# A Minibinder for an OmpR/PhoB-Type Domain

The target is an OmpR/PhoB-type domain-containing protein.

Target sequence: MARIRAVARRPSAMVTPSLRLGHLEFDFESLQAQVEGQPLPLPRRQVLVLQALAMRQGRTVTRSALEAAVYGFDDEIQSNALDAHISKLRKALQQAGAGVEIHVIRGVGYLLAEA

Starting binder sequence: PPETAEEFIARITRRGERAAREFLRLSEGPASEAQPRLVLWVFLKRAFAEAAPEWRRRFPGLQ

Computed backbone of the complex, before any changes:
């Protein structure tokens, strides 16, 4: 494990891999979301959606890229539940007052931006 | 001959790198210089986390 952990260790040039957008803070290391310093608990699939969108905030992430990020790049990507995960994540962010939006780009994908 | 621990690490590294590259390719628009490094790190971390049970089974003395 020490050799595997060394390979997966965060690059030394990256002090804190986090996104701060609107009132949202997302820590890419712990996968913790916070809004104005308060934890926002999210189910695992919603966390993975948020992670994928946050890695490319301000840019459109295609539906295929989201499916791969949430379910992996193998043949098990068969879930029709992705839309439900995205819908629930949008609702959770709105209800928490996160100050961000998930924009739907019909026929293409989704993007996370400041509201 | 059986895959060595070094070859295993290289294989999982290549898997994570491929996933990161594909994710960036499927995402629209230019990325800042920081985004490709963040994306690579995220997918490498995930690839090795997913490989950890196989690593423990095949290389138990290298924990």

All structures and binding outcomes described here are computed predictions, and none has been measured in the laboratory.

## The middle of helix 2

My guess, from the prediction, is that R46I weakens binding relative to the parent, meaning the best design so far and at present the starting one. The binder's R46 donates a hydrogen bond to the backbone of target A69. Isoleucine gives up that bond and lies against target L48, Q51 and F73. The added nonpolar contact apparently does not repay the loss of a long side chain with a polar tip, so R46 stays.

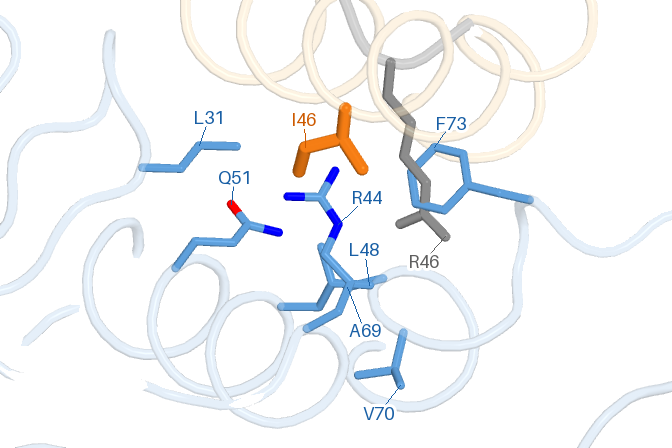
R46I is shown with the old side chain in gray, the new one in orange and target residues, including L48, Q51, A69 and F73, in blue. Here and below, any dashes link polar atoms that lie close in one sampled model; the description keeps to bonds found in a majority of the models.

In the presence of K45S, predicted binding to the target appears essentially unaffected. The binder's lysine hydrogen-bonds to the backbone of target E29, whereas the shorter serine finds the backbone of target A8. This looks like an even exchange, and the parent keeps K45.

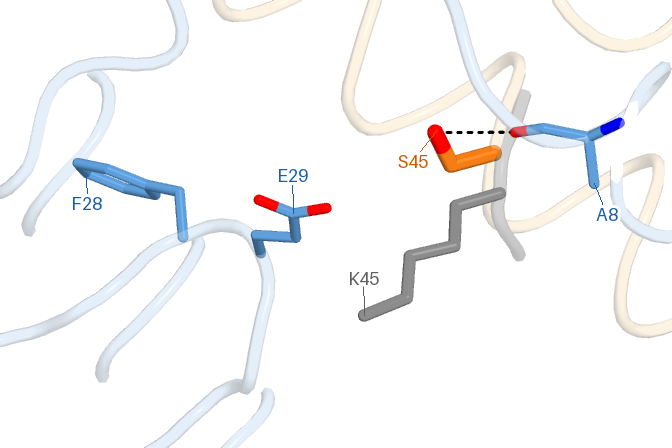
K45S is shown beside target A8, F28 and E29.

The V42K variant is severely impaired in modelled binding. The binder's V42 rests against target Q51 and M55, but with lysine there the binder cannot be placed reliably, leaving no new contacts to read. A long, charged side chain probably fits poorly in a sheltered spot that accommodates a compact, nonpolar one. Valine is retained.

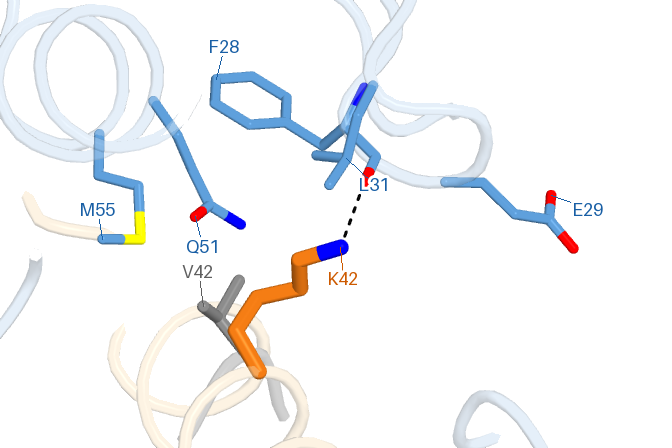
V42K is shown among target F28, E29, L31, Q51 and M55.

## The loop between the helices

E28L, set against the parent, is predicted to bind more strongly. Both glutamate and leucine use their main chain to hydrogen-bond with target R56 and the backbone of target T60, but leucine extends the packing from target T60 to T62. Elsewhere, binder R15 takes the place of binder E22 against target F73, and binder E33 forms a salt bridge with target R59. An uncharged, nonpolar residue may suit this part of the loop better than a carboxylate, although the distant shifts could also contribute. E28L becomes part of the parent.

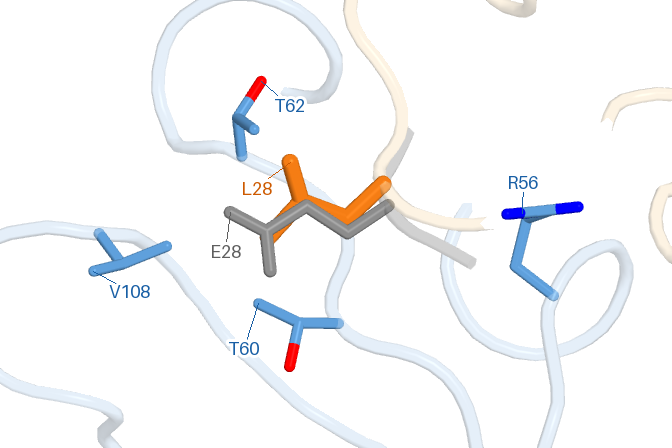
E28L is shown with target R56, T60, T62 and V108.

## Aromatic contacts along both helices

Consider R15E+W55F. Relative to the parent, its computed affinity is lowered. On helix 1, binder R15 lies against target F73 and hydrogen-bonds to its backbone, while on helix 2 binder W55 covers target I4. Neither replacement holds a lasting contact. Glutamate cannot donate arginine's hydrogen bond and may be repelled by target D74 and D75, but the loss cannot be assigned to either mutation alone. Neither is kept.

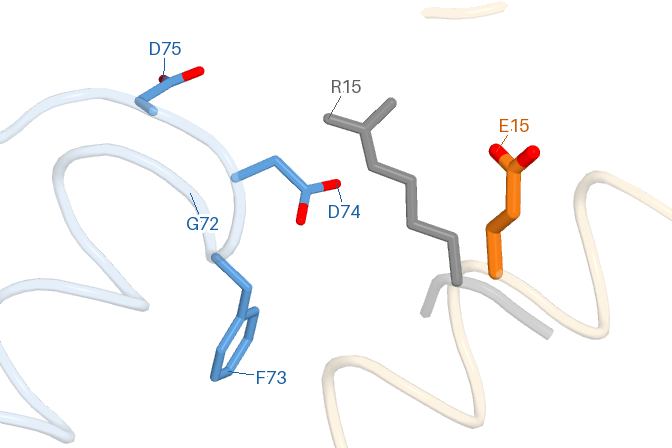
R15E is shown near target G72, F73, D74 and D75.

Against the parent, W41F+W55F is predicted to make a poorer binder. The binder's W41, on helix 2, hydrogen-bonds to the backbone of target A8 and spreads over target R10, P11, M14, F28 and E29. Phenylalanine, smaller and lacking the indole NH, keeps only target E29 here. Binder F55 still reaches target I4 and also meets target M1. The shrunken footprint at position 41 is one possible cause, but W55F is common to this variant and the previous one and may be responsible instead. The parent is unchanged.

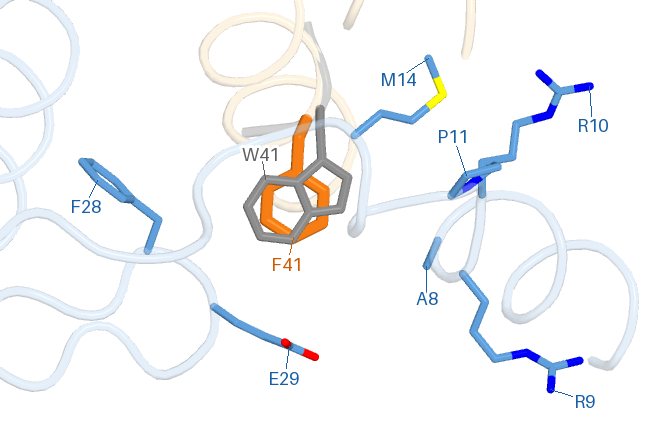
W41F, from the W41F+W55F variant, is shown with target residues including A8, R10, M14, F28 and E29.

The prediction suggests that A19I strengthens binding. Alanine at this helix 1 position touches target F73, and isoleucine keeps that contact while reaching target G72. A larger nonpolar side chain plausibly fills the space beside the aromatic ring, where the target's glycine leaves its backbone accessible. A19I joins E28L in the parent.

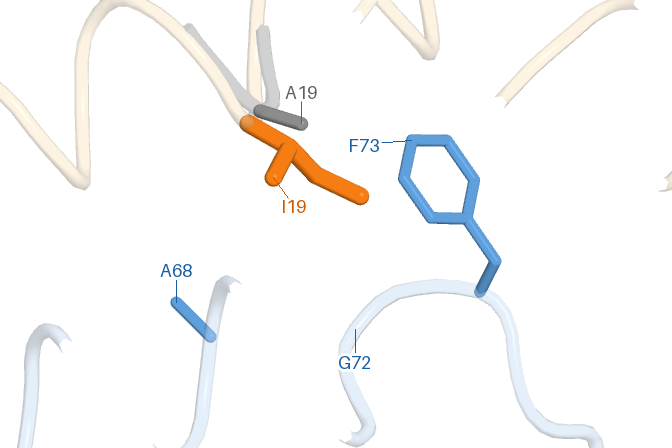
A19I is shown next to target A68, G72 and F73.

With F23A+V42Y, modelled binding appears greatly diminished. The binder's F23, on helix 1, sits in a largely nonpolar pocket lined by target A52, M55, R56, V61, A65 and A69. Binder V42 fits against target F28, Q51 and M55. The variant yields no trustworthy bound structure. Alanine would be expected to leave the pocket empty and tyrosine to crowd the valine's site, and either could account for the result. Both are discarded.

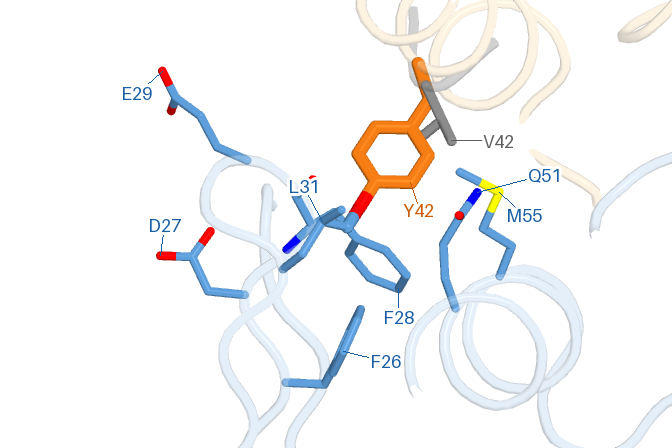
V42Y is shown among target residues including F28, L31, Q51 and M55.

In predicted binding, the E50S variant is about unchanged. The binder's E50, on helix 2, forms a salt bridge with target R44 and leans on target F73. Serine loses the bridge and only grazes the ring, and binder R46 loses a hydrogen bond to the backbone of target V70. However, binder R46 also no longer sits close to the like charge of target R45, which may offset these losses. The parent keeps E50.

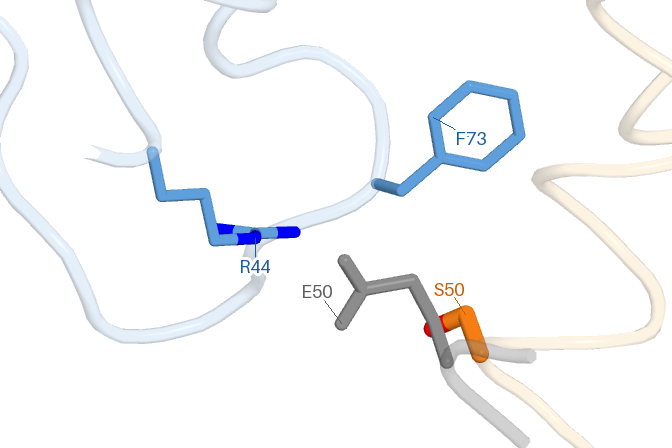
E50S is shown with target R44 and F73.

R15L, compared with the parent, is predicted to be far weaker. Binder R15 both lies against target F73 and donates a hydrogen bond to its backbone, and with leucine no dependable complex emerges. Since this mutation stands alone, it shows that the arginine matters in the model. Its reach and polar, positive tip are the likely reasons, as neither leucine nor the glutamate tried earlier supplies them. R15 stays.

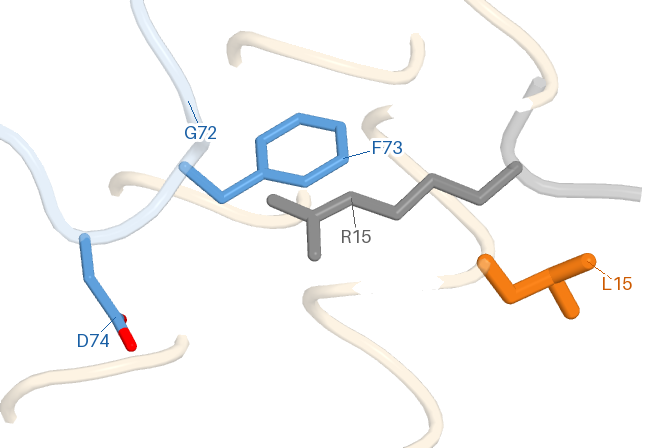
R15L is shown beside target G72, F73 and D74.

## Helix 1, the loop and their helix 2 neighbors

Take L28P next. The expected affinity is neither clearly raised nor lowered. Proline, which has no amide hydrogen, loses leucine's backbone hydrogen bond with target T60, along with the packing on target T60 and T62. It keeps the main-chain bond to target R56, and binder S27 gains one to the same residue. The threonine contacts therefore seem replaceable, which fits the idea that the earlier gain here owes something to removing glutamate. L28 remains.

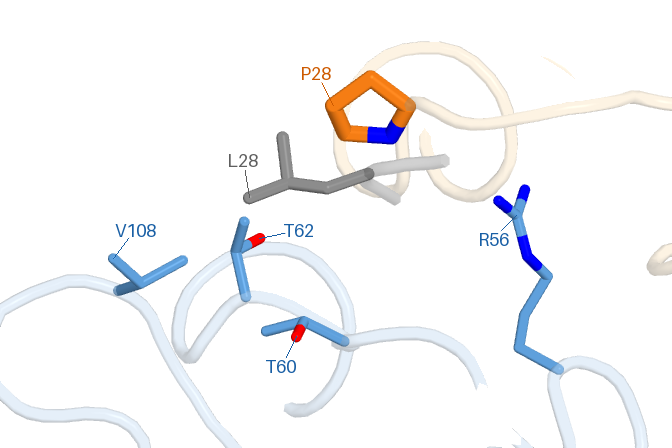
L28P is shown with target R56, T60, T62 and V108.

Against the parent, F23I+F43Y is predicted to give a much poorer binder. Of the pocket that binder F23 fills, isoleucine reaches only target R56 and A65, and the nearby binder L28 loses contacts with target R56 and T62. On helix 2, binder Y43 keeps the contacts that phenylalanine makes with target M55, A69 and F73. This pattern points toward an underfilled pocket, although a cost from burying the tyrosine hydroxyl cannot be excluded. Both phenylalanines are retained.

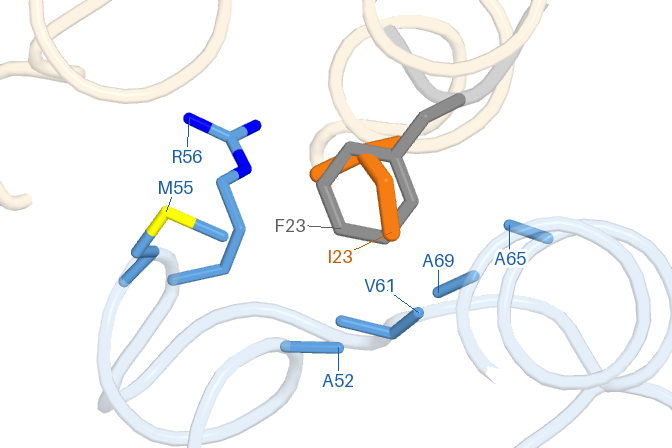
F23I is shown among target A52, M55, R56, V61, A65 and A69.

My reading of the prediction is that I9V leaves binding much as it is. Early in helix 1, binder I9 rests on target R3, while the shorter valine merely brushes target R3 and V7. The binder's terminal Q63 also loses its backbone pairing with target M1 and A2. These peripheral contacts seem to contribute little, and the parent keeps I9.

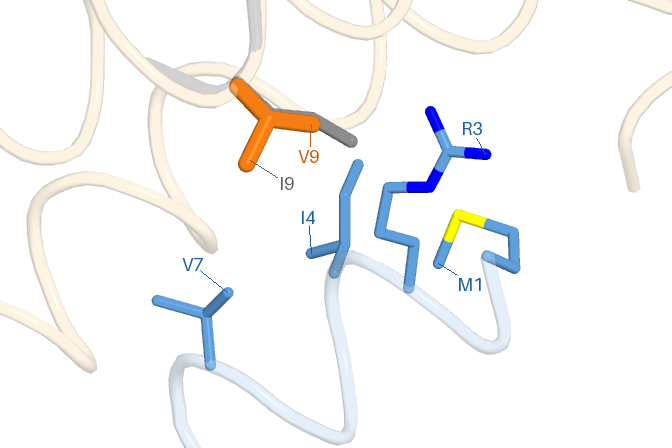
I9V is shown near target M1, R3, I4 and V7.

In the presence of L26G+W41F, computed binding appears enhanced. At the end of helix 1, binder L26 touches target S64 and A65 and hydrogen-bonds through its main chain to target T62. Glycine gives up the packing but adds a backbone-to-backbone bond with target T62, perhaps because its small size and flexibility allow a closer approach.

Binder F41 loses tryptophan's bond to target A8 and settles on a smaller patch formed by target R9, R10 and E29. Binder E33 and K45 also lose their polar links to target R59 and E29, respectively. The new backbone bond is an appealing explanation, but neither mutation is tested alone, so the credit belongs to the pair. Both pass into the parent.

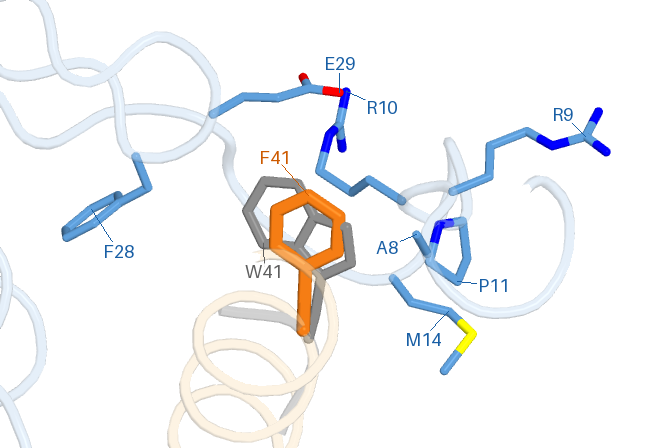
W41F, from the L26G+W41F variant, is shown with target residues including A8, R9, R10 and E29.

As for modelled binding, the L28M variant is effectively unchanged. Methionine preserves the binder loop's backbone bond with target T60 and its packing on target T60 and T62. It also restores a main-chain bond to target R56 that the current parent lacks, with no evident benefit. The position seems to accept several nonpolar residues, and leucine is kept.

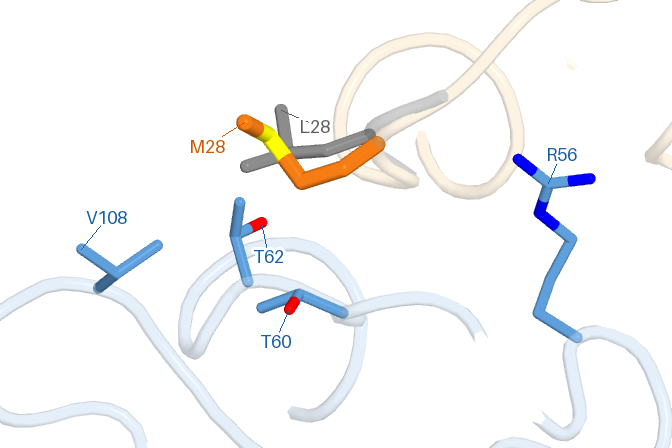
L28M is shown with target R56, T60, T62 and V108.

## Helix 2 at target F28 and M55

L38K+V42A, against the parent, is computed to be far weaker. Binder L38 and V42 together cover target F28 and M55, with the valine also meeting target Q51. Lysine makes only glancing contact with target M14 and T16, and alanine scarcely reaches target Q51 and M55. Binder V39 loses target M55 as well, and binder F23 loses target V61. New polar contacts from binder E33 and A34 apparently cannot replace this nonpolar cluster, though each mutation's share is unknown. Neither is carried forward.

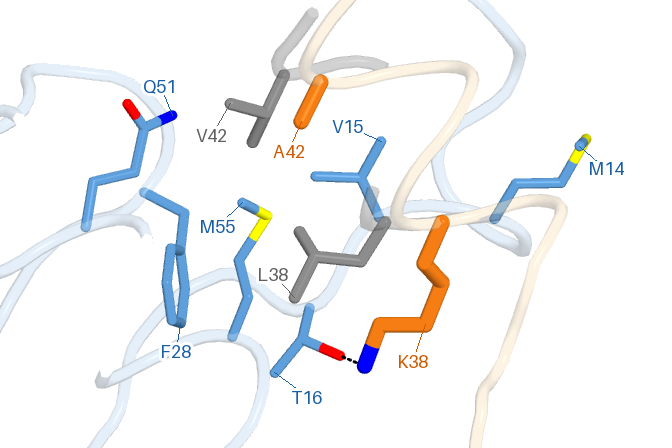
L38K+V42A is shown with target M14, V15, T16, F28, Q51 and M55.

## Along the side of helix 1

Consider I9Q. Relative to the parent, predicted affinity stays about level. In this parent binder I9 has no persistent contact with the target. Glutamine reaches target R3, and binder K45 comes to rest on target A8. As with valine, making or losing contacts at this edge seems to matter little, and I9 stays.

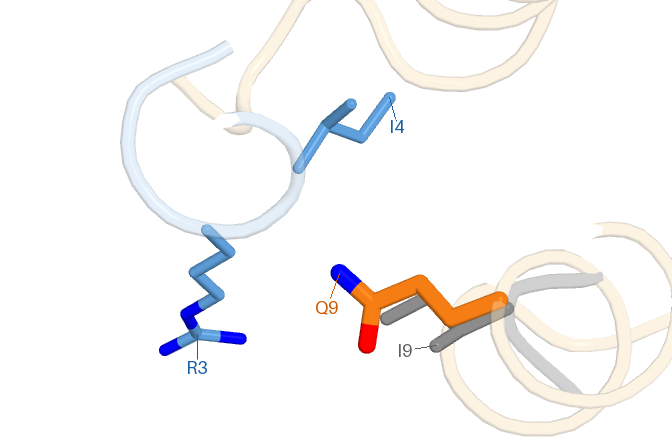
I9Q is shown beside target R3 and I4.

Against the parent, E22L is predicted to leave binding about the same. Glutamate and leucine at this binder position both only skim target A65 and A68, so the added hydrophobicity probably has little surface to bury. Binder E33 gains polar contacts with target R56 and R59 without shifting the outcome. The mutation is not adopted.

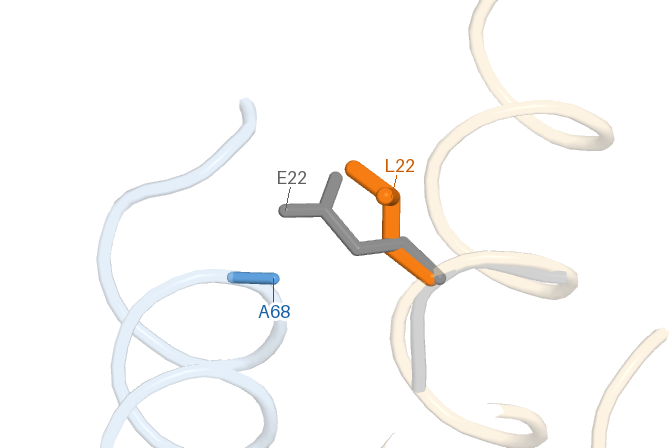
E22L is shown next to target A68.

## What the target wants from a binder

The best design overall carries A19I+L26G+E28L+W41F. It is predicted to bind far better than the starting design, and its interface is modelled with confidence.

Final binder sequence: PPETAEEFIARITRRGERIAREFLRGSLGPASEAQPRLVLFVFLKRAFAEAAPEWRRRFPGLQ

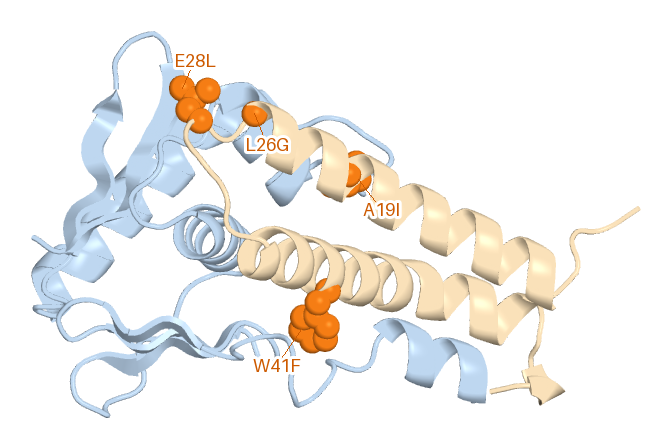
The whole final complex is shown with the target in pale blue, the binder in pale orange and the side chains that differ from the start as orange spheres.

The predictions favor a closely fitted nonpolar core around target M55. The binder supplies a large aromatic ring at F23, aliphatic side chains at L38, V39 and V42, and another ring at F43 that spans target M55 and F73. Around target F73, they favor isoleucine over alanine at binder position 19, together with arginines at positions 15 and 46 that can both pack and hydrogen-bond to the target's backbone.

At the binder's loop, the predictions favor main-chain hydrogen bonds to the target stretch from R56 to T62, with a nonpolar residue at binder position 28, where leucine, methionine and proline perform alike. Binder G26 and F41 are favored as a pair. Binder W55 is best retained, since both variants that replace it fare worse, although neither isolates it. Binder positions 9, 22, 45 and 50 tolerate the substitutions tried but gain nothing from them.

The predictions argue most strongly against lysine at binder position 42, leucine at position 15, and paired changes that disturb the size or polarity of the core at positions 23, 38, 42 and 43. They also disfavor isoleucine at position 46. Extra hydrophobicity is thus favored at positions 19 and 28, but not where it displaces an arginine bonded to the target's backbone.